Target, a DUF3892 domain-containing protein from Chloroflexota (possibly one domain of it): MGTKKLDGLVEAVRYGPDGDIVAVRMYERRGPTYSDSKIISREELVKRLKKGQTIVAGERKMYLASTFQVRFPIRLAGEKGREKLVTTQETPPPHDQLDGVPVF

Starting antibody Fv, VH then VL, each numbered sequentially from its own first residue: VH: EVKLEESGGGLVQPGGSLKLSCAASGFTDSIDFMSWVRQTPDKRLELVAATWSDGDDPYYPDSVKGRFTISRDRAKNTLYLQMSSLKSEDTAMYYCTRYLIGSPRLEEYWGQGTLVTVSA VL: DIVMTQSQKFMSTSVGDRVTVTCKASQNINYYLAWYQQKPGQSPKGLIYSASNRYSGVPDRFIGSGSGTDFTLTISNVQSGDLAEYFCQQRYNILLTFGAGTKLELK

The two are predicted to dock like this:
């Protein structure tokens, strides 16, 4: 368990009116391979991060076998009960913010 | 200055159609959430359509699903609501709304509304 | 659908008072609750988002609180300009739903 395995890769994000994420489109690790992309709710994403999963923002390179362009880890920041989903922001924003991730 | 202006409301018979427009000005390129909200004569507020700036997967409540269509013209920065099979209960003031999501500060804008009256 | 209930349709108050408007959600909506103010002849104006965050330009006497299913908007030191109708709205899911409103009137 000491190595950083990629459990998921978020390629796109959908925000709600309060600026928080409502859903992400991400690939999931299934043993040695990854699934097709699927829609994951904010609640499920937070749950997976709290279980210690390594989930990153990036893109899949479809013409290169098993290749992801990883940009940033996705993490929880801020007060318990009001954590925000962020990438590299040093100051927690007032709402979720995955910089550089396309909206779908 | 940022402004939203609705138009296209009017008097229409049941079964009729109208197309509402919401012109936005003062906006720069942004990622935002957009919607149409109506207020009926009893002052109740109801979402009738929503979409993201990309126009993916528009959303409708059951009360209007299949009758209303939200769409967008990016070049004109204009949001539309196509309404068909109109009923008397669709009589309301129709507002467009826009939330700037890519901004470091959440911003919310409402237009002044356009009145739709469905009456025999 | 998530039903938002504002149990009081009318509330009477006086300038300088404190009033509390309540809103109850039919399910847990975390903190995804907004408050709107609407004056006669005007469109709704956002006051609070995410239960307790004031929009820019909203006086600090407007205090939103709550989480889960029970939410309040407290207006301290009521001014005559606060006499309006107040609506709550859930933003937990994209099918945004509103309470029926609470009209604040001067005694």
């Amino acid at each position: 368990m000491g190595t950083k395995k990629l459990d998921g890769l978020v390629e796109a994000v959908r925000y709600g009116p309060d600026g928080d994420i409502v859903a992400v489109r991400m690939y999931e690790r299934r043993g040695p391979t990854y699934s097709d992309s699927k829609i994951i709710s904010r609640e499920e994403l937070v749950k997976r991060l709290k279980k210690g999963q390594t989930i990153v923002a990036g893109e899949r390179k479809m013409y290169l076998a098993s290749t992801f362009q990883v940009r940033f880890p996705i993490r929880l920041a801020g007060e318990k009960g009001r954590e925000k989903l962020v990438t590299t922001q040093e100051t927690p924003p007032p709402h979720d913010q995955l910089d550089g991730v396309p909206v779908f | 200055e940022v402004k939203l202006e609705e138009s296209g409301g009017g008097l229409v018979q049941p079964g009729g159609s109208l197309k509402l427009s919401c012109a936005a000005s003062g906006f720069t390129d942004s990622i935002d959430f957009m919607s149409w909200v109506r207020q009926t004569p009893d002052k109740r507020l109801e979402l009738v359509a929503a979409t993201w700036s990309d126009g993916d997967d528009p959303y409708y409540p059951d009360s209007v699903k299949g009758r209303f269509t939200i769409s967008r013209d990016r070049a004109k920065n204009t949001l539309y609501l196509q309404m068909s099979s109109l009923k008397s209960e669709d009589t309301a003031m129709y507002y467009c709304t826009r939330y700037l999501i890519g901004s470091p500060r959440l911003e919310e804008y409402w237009g002044q509304g356009t009145l739709v009256t469905v009456s025999a | 659908d998530i039903v938002m209930t504002q149990s009081q349709k009318f509330m009477s108050t006086s300038v300088g008072d404190r009033v509390t408007v309540t809103c109850k959600a039919s399910q847990n909506i975390n903190y995804y609750l907004a408050w709107y103010q609407q004056k006669p002849g005007q469109s709704p104006k956002g006051l609070i988002y995410s239960a307790s965050n004031r929009y820019s330009g909203v006086p600090d006497r407007f205090i939103g609180s709550g989480s889960g299913t029970d939410f309040t908007l407290t207006i301290s030191n009521v001014q005559s300009g606060d006499l309006a109708e107040y609506f709550c709205q859930q933003r937990y899911n994209i099918l945004l739903t509103f309470g029926a409103g609470t009209k604040l009137e001067l005694k």

Every structure here is a computer model, and every effect on binding is read from a computed interface score; nothing has been measured in a laboratory.

## VL Y31E

The first design changes one residue in CDR-L1 of the starting antibody, which serves as the parent. What happens when the tyrosine at VL position 31 becomes a glutamate, Y31E?

Result: predicted affinity falls sharply, and the parent stays. In the parent, VL Y31 hydrogen-bonds to target D20 and K84 and lies against target R82. With glutamate the model finds no placement it can trust, so the new contacts are unknown. A likely reason is the loss of the aromatic ring, which offers a broad surface to the arginine.

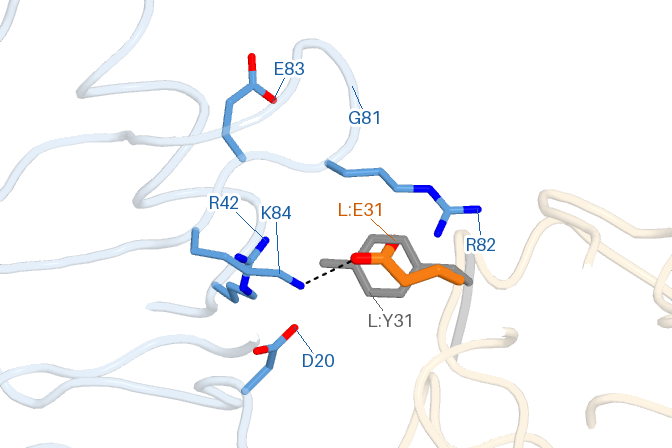
The mutation VL Y31E beside target D20, R82 and K84, with the old side chain in gray, the new one in orange and the target's residues in blue. These views use one predicted model apiece and draw its polar contacts as dashes; the text goes by what most predictions agree on, which may be fewer bonds.

## VL Y49T

The next mutation is in the VL framework, just before CDR-L2. Can a small threonine stand in for tyrosine here, as Y49T?

Result: again predicted affinity drops by a large margin, and the mutation is not kept. The contacts do not explain the size of the drop: in the parent, VL Y49 only grazes target D18, and the threonine version has no reliable modelled position to compare. The result still warns that a residue with little direct contact can matter to the prediction.

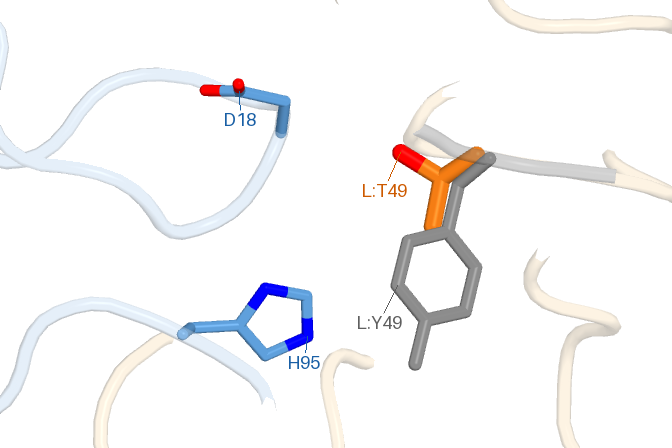
The mutation VL Y49T near target D18 and H95.

## VL Y31N

Back to CDR-L1 and the same unchanged parent. If glutamate's charge is the difficulty at VL position 31, does neutral, polar asparagine do better, as Y31N?

Result: it does not; predicted affinity falls far below the parent's, which remains in place. The tyrosine's hydrogen bonds to target D20 and K84 and its packing on target R82 are all at stake, and the asparagine has no dependable pose. Since a neutral side chain also fails, charge alone is unlikely to be the whole problem. The missing ring is common to both variants.

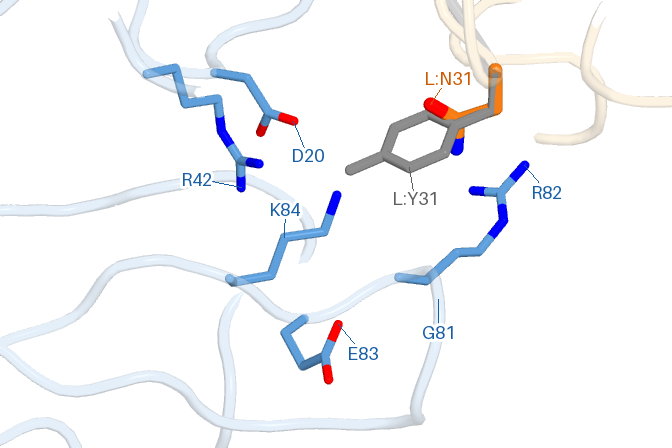
The mutation VL Y31N, laid onto the parent's pose, near target D20, R82 and K84.

## VH Y99I + VL R91I

This design makes two mutations at once, one in CDR-H3 and one in CDR-L3. Can isoleucine replace both a tyrosine and an arginine, as VH Y99I + VL R91I?

Result: predicted affinity falls plainly, though less than in the designs above, and neither mutation is carried forward. In the parent, VH Y99 packs on target P17, while VL R91 touches target P17 and D18 and forms a salt bridge with D18. Isoleucine has no charge to offer that aspartate, which may account for part of the loss. The pair cannot show how much each mutation contributes, and neither new side chain is placed with confidence.

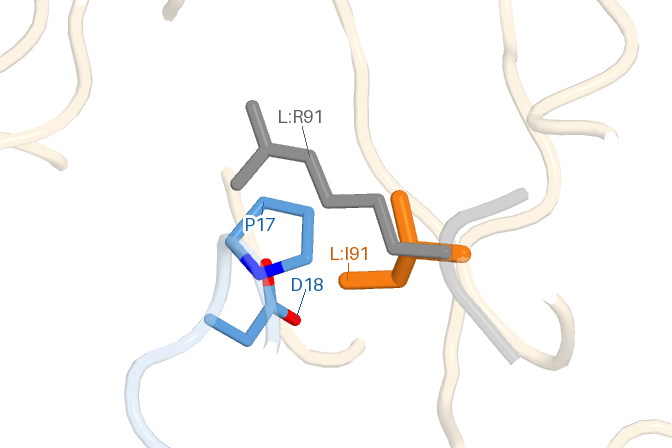
The mutation VL R91I, laid onto the parent's pose, near target P17 and D18.

## VL S50Y

Attention moves to CDR-L2, where a small serine sits in the parent. Would a large aromatic side chain find more to hold, as S50Y?

Result: predicted affinity plunges, so the serine stays. VL S50 hydrogen-bonds to target D18 through its side chain, and its backbone hydrogen-bonds to target D18 and R82. The model cannot place the tyrosine reliably. Its bulk is a plausible cause, because a residue this closely engaged probably leaves little room for a bigger one.

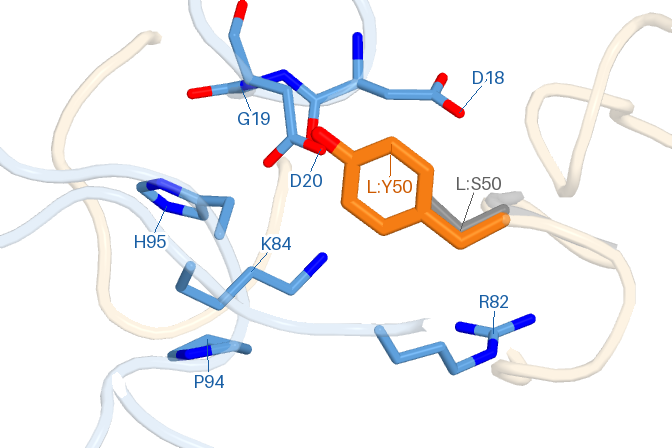
The mutation VL S50Y, laid onto the parent's pose, near target D18, R82 and H95.

## VH L106V

Now a subtle mutation near the end of CDR-H3: leucine to valine, one carbon shorter and still greasy. Does so small a trim at VH position 106 matter, as L106V?

Result: predicted affinity rises, and L106V joins the parent. The leucine packs on target D18; the valine makes only light contact with target P17, D18, G19 and H95. Those contacts look weaker, not stronger, so they do not explain the gain.

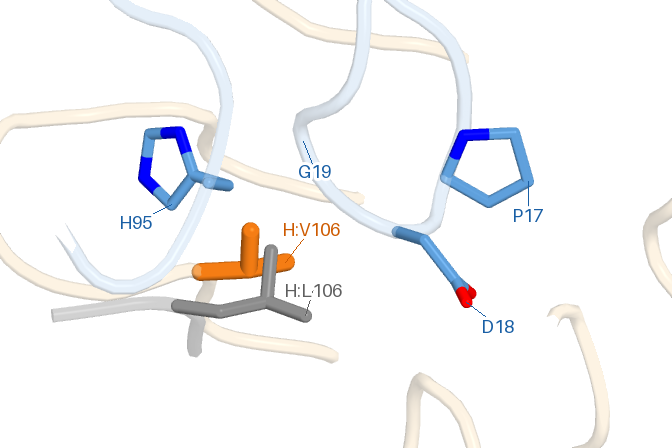
The mutation VH L106V near target P17, D18, G19 and H95.

## VL S50N

The parent now carries VH L106V. At VL position 50, asparagine is polar like serine and much smaller than tyrosine. Is it tolerated, as S50N?

Result: no, predicted affinity falls steeply and the serine is retained. Asparagine can form hydrogen bonds, yet the model gives it no trustworthy position in place of the serine's links to target D18 and R82. It is still larger than serine, so tight space remains a reasonable inference for both replacements tried here.

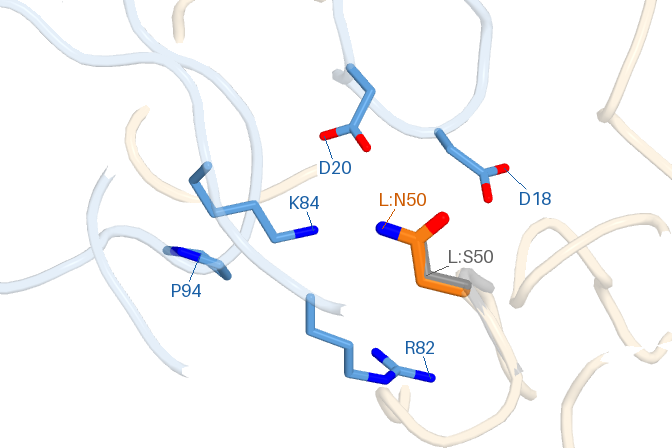
The mutation VL S50N, laid onto the parent's pose, near target D18 and R82.

## VH I31F + VL R91Y

Two aromatic residues come in together, one in CDR-H1 and one in CDR-L3. Do the larger rings help, as VH I31F + VL R91Y?

Result: predicted affinity is far lower, and the parent is unchanged. VH I31 packs on target Y15 and V103, while VL R91 packs on target P17 and D18 and pairs its charge with D18. Tyrosine cannot supply that positive charge, a likely part of the cost. The effect of I31F is not isolated, and both new residues lack a confident pose.

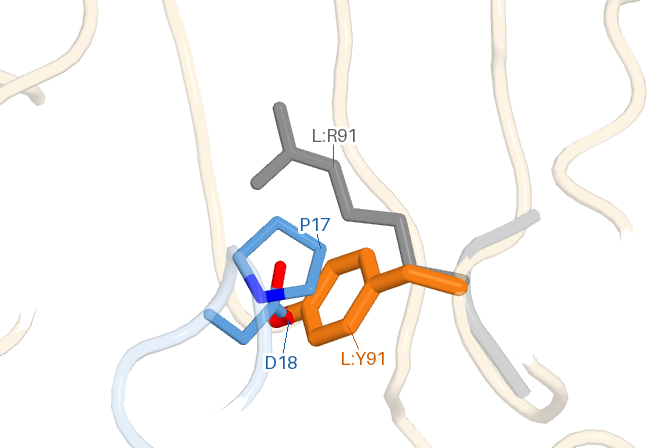
The mutation VL R91Y, laid onto the parent's pose, near target P17 and D18.

## VL Y31E + VL R91L

Both mutations in this design fall in the light chain. What does the prediction make of glutamate in CDR-L1 together with leucine in CDR-L3, as VL Y31E + VL R91L?

Result: a large fall in predicted affinity, with nothing carried forward. The parent's tyrosine contacts target D20, R82 and K84, and its arginine contacts target P17 and D18. Y31E is already known to be very costly alone in the starting antibody, so this pair says little about R91L itself. Neither replacement is placed reliably.

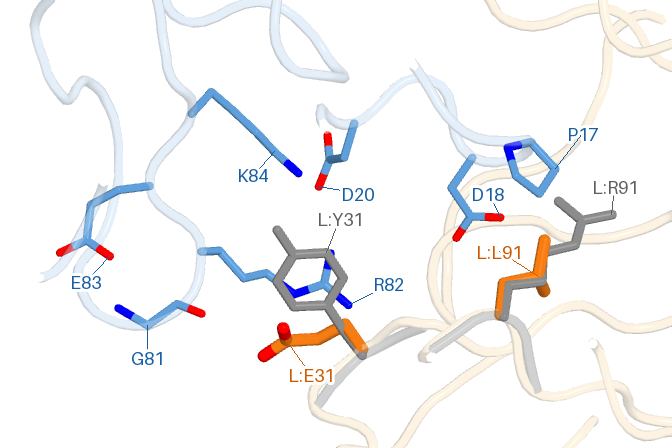
The mutations VL Y31E and VL R91L, laid onto the parent's pose, near target D18, D20, R82 and K84.

## VH W52F + VL Y31T

One mutation here trades a large aromatic residue in CDR-H2 for a smaller one; the other removes the ring in CDR-L1. How does the design fare with VH W52F + VL Y31T?

Result: predicted affinity falls a long way, and the parent holds. VH W52 packs on target R14, and VL Y31 makes its familiar contacts with target D20, R82 and K84. Threonine, like glutamate and asparagine, lacks an aromatic ring, which probably contributes. Whether phenylalanine at VH position 52 does harm by itself remains open, as neither residue has a firm modelled pose.

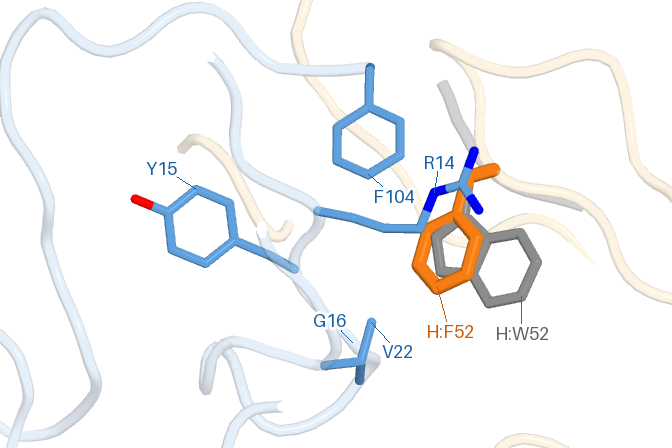
The mutation VH W52F, laid onto the parent's pose, near target R14, Y15 and V22.

## VH Y99N

VH position 99 in CDR-H3 returns, this time alone. What follows when the tyrosine becomes a small, polar asparagine, as Y99N?

Result: predicted affinity rises, and Y99N is kept alongside L106V. The tyrosine packs on target P17. The asparagine still packs there and adds a side-chain hydrogen bond to the backbone of P17, a plausible source of the gain. It comes despite losses elsewhere: the salt bridge from VH D54 to target R14 and the packing of VL Y32 on target D18 both disappear from the model.

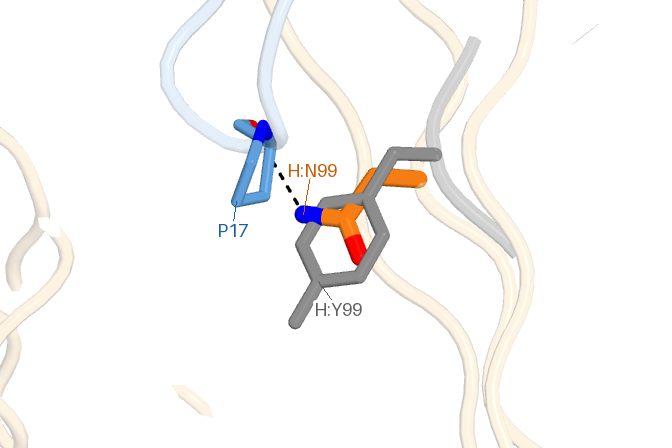
The mutation VH Y99N beside target P17.

## VH S103R

The parent now holds L106V and Y99N. Further along CDR-H3, can a long, positively charged arginine replace a short serine, as S103R?

Result: predicted affinity falls plainly, and the serine stays for now. VH S103 hydrogen-bonds to target Q97, but the arginine settles into no steady contact with the target. VH W52 also loses its packing on target V22. A long, flexible side chain may gain little when nothing holds it in place.

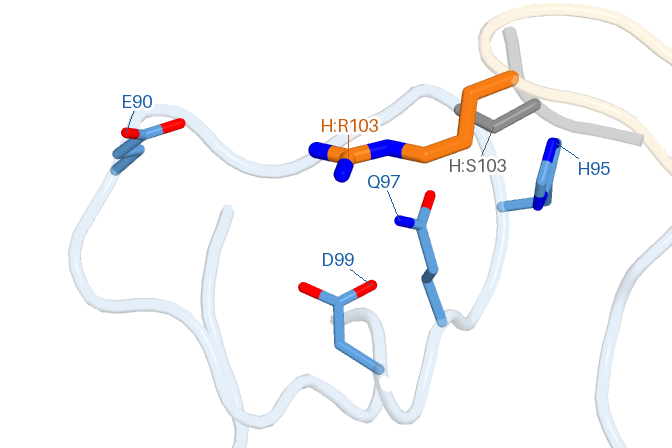
The mutation VH S103R near target H95, Q97 and D99.

## VL R91N

Earlier mutations at VL position 91 all came with a partner. What does a change there do alone, as R91N?

Result: predicted affinity is plainly lower, so the arginine remains. Asparagine keeps the packing on target P17 and a hydrogen bond to target D18, but not the salt bridge. The missing positive charge is the likeliest reason. There are side effects too: VH I31 gains packing on target Y15, while VL Y32 loses its hydrogen bond to target D20 and VL S50 its backbone hydrogen bond to target D18.

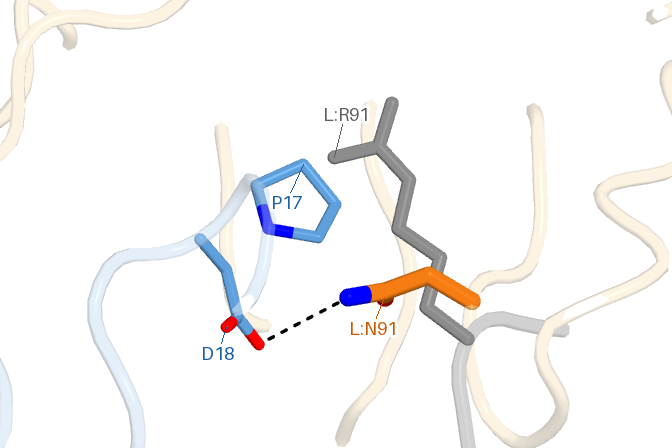
The mutation VL R91N near target P17 and D18.

## VH S103H + VL Y31K

This design joins a histidine in CDR-H3 to a lysine in CDR-L1. Does either chain benefit from VH S103H + VL Y31K?

Result: predicted affinity falls heavily, and both mutations are dropped. The parent's VH S103 hydrogen-bonds to target Q97, and VL Y31 contacts target D20, R82 and K84. Lysine brings a positive charge close to two positively charged target residues, and it lacks the ring. S103H cannot be judged separately, and no confident pose exists for either residue.

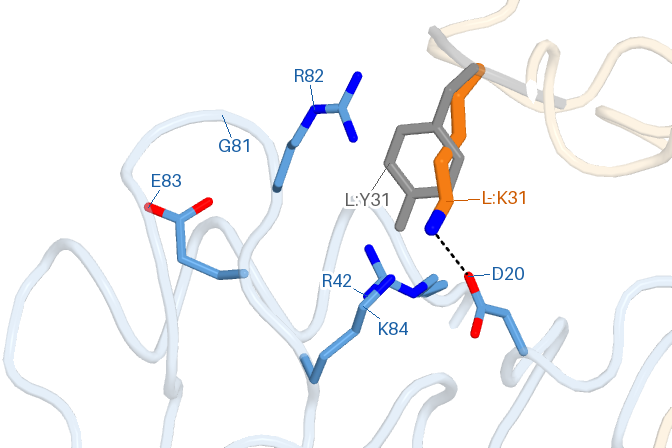
The mutation VL Y31K near target D20, R82 and K84.

## VH S103R + VH P104Q

Arginine comes back at VH position 103, now with its neighbor changed from proline to glutamine. Does the company matter, as VH S103R + VH P104Q?

Result: predicted affinity rises above the parent's, and both mutations are kept. The arginine now packs on target Q97, hydrogen-bonds to it through its backbone and forms a salt bridge with target D99. VH Q104 itself, like the proline before it, has only slight contact with target P94. Because S103R alone lowers the prediction, the gain depends on the pairing; perhaps losing the rigid proline lets the loop adjust. The salt bridge from VH D54 to target R14 also reappears.

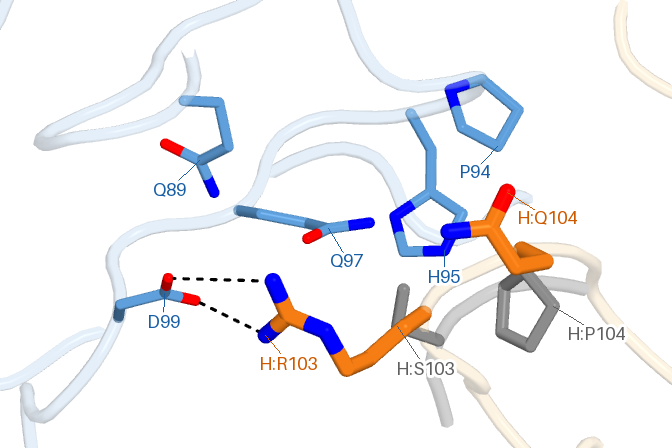
The mutations VH S103R and VH P104Q near target P94, Q97 and D99.

## The final design

The last parent is the best design overall. It carries VH Y99N, S103R, P104Q and L106V, with VL unchanged, and its predicted affinity is far above that of the starting antibody. The model's confidence in this interface is only moderate.

Final antibody Fv, VH then VL: VH: EVKLEESGGGLVQPGGSLKLSCAASGFTDSIDFMSWVRQTPDKRLELVAATWSDGDDPYYPDSVKGRFTISRDRAKNTLYLQMSSLKSEDTAMYYCTRNLIGRQRVEEYWGQGTLVTVSA VL: DIVMTQSQKFMSTSVGDRVTVTCKASQNINYYLAWYQQKPGQSPKGLIYSASNRYSGVPDRFIGSGSGTDFTLTISNVQSGDLAEYFCQQRYNILLTFGAGTKLELK

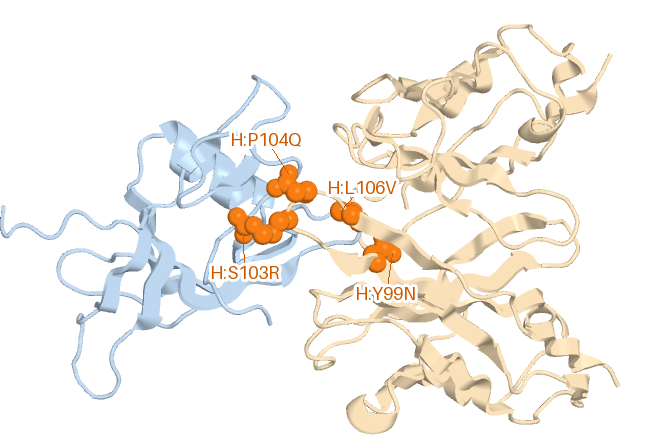
The whole final complex, with the target in pale blue, the binder in pale orange and the side chains that differ from the start as orange spheres.

## What this target wants from a binder

The predictions favor a light chain that keeps its original grip on the target's D18, D20, R82 and K84. VL position 31 wants tyrosine: every replacement tried, whether acidic, neutral or basic, goes with a large predicted loss, though threonine and lysine were seen only in pairs. VL position 50 wants a small serine; asparagine and tyrosine both fail. VL position 91 wants arginine's positive charge opposite target D18, and the asparagine variant shows that a hydrogen bond alone does not make up for it. VL Y49 is best left alone, although its contacts do not say why.

In the heavy chain, CDR-H3 has room to improve. Position 99 favors a small polar asparagine that can reach the backbone of target P17, and position 106 favors valine over leucine for reasons the contacts leave unclear. Arginine at position 103 is useful near target Q97 and D99 only with glutamine at 104; P104Q has not been tried alone.

Acidic side chains at VH positions 54 and 57 suit target R14 in the final model, but no mutation tests them. VH I31 and W52 also touch the target, and their replacements appear only in losing pairs, so their own importance is unsettled. What to avoid is clearer: removing the ring at VL position 31, enlarging VL position 50, or giving up the positive charge at VL position 91.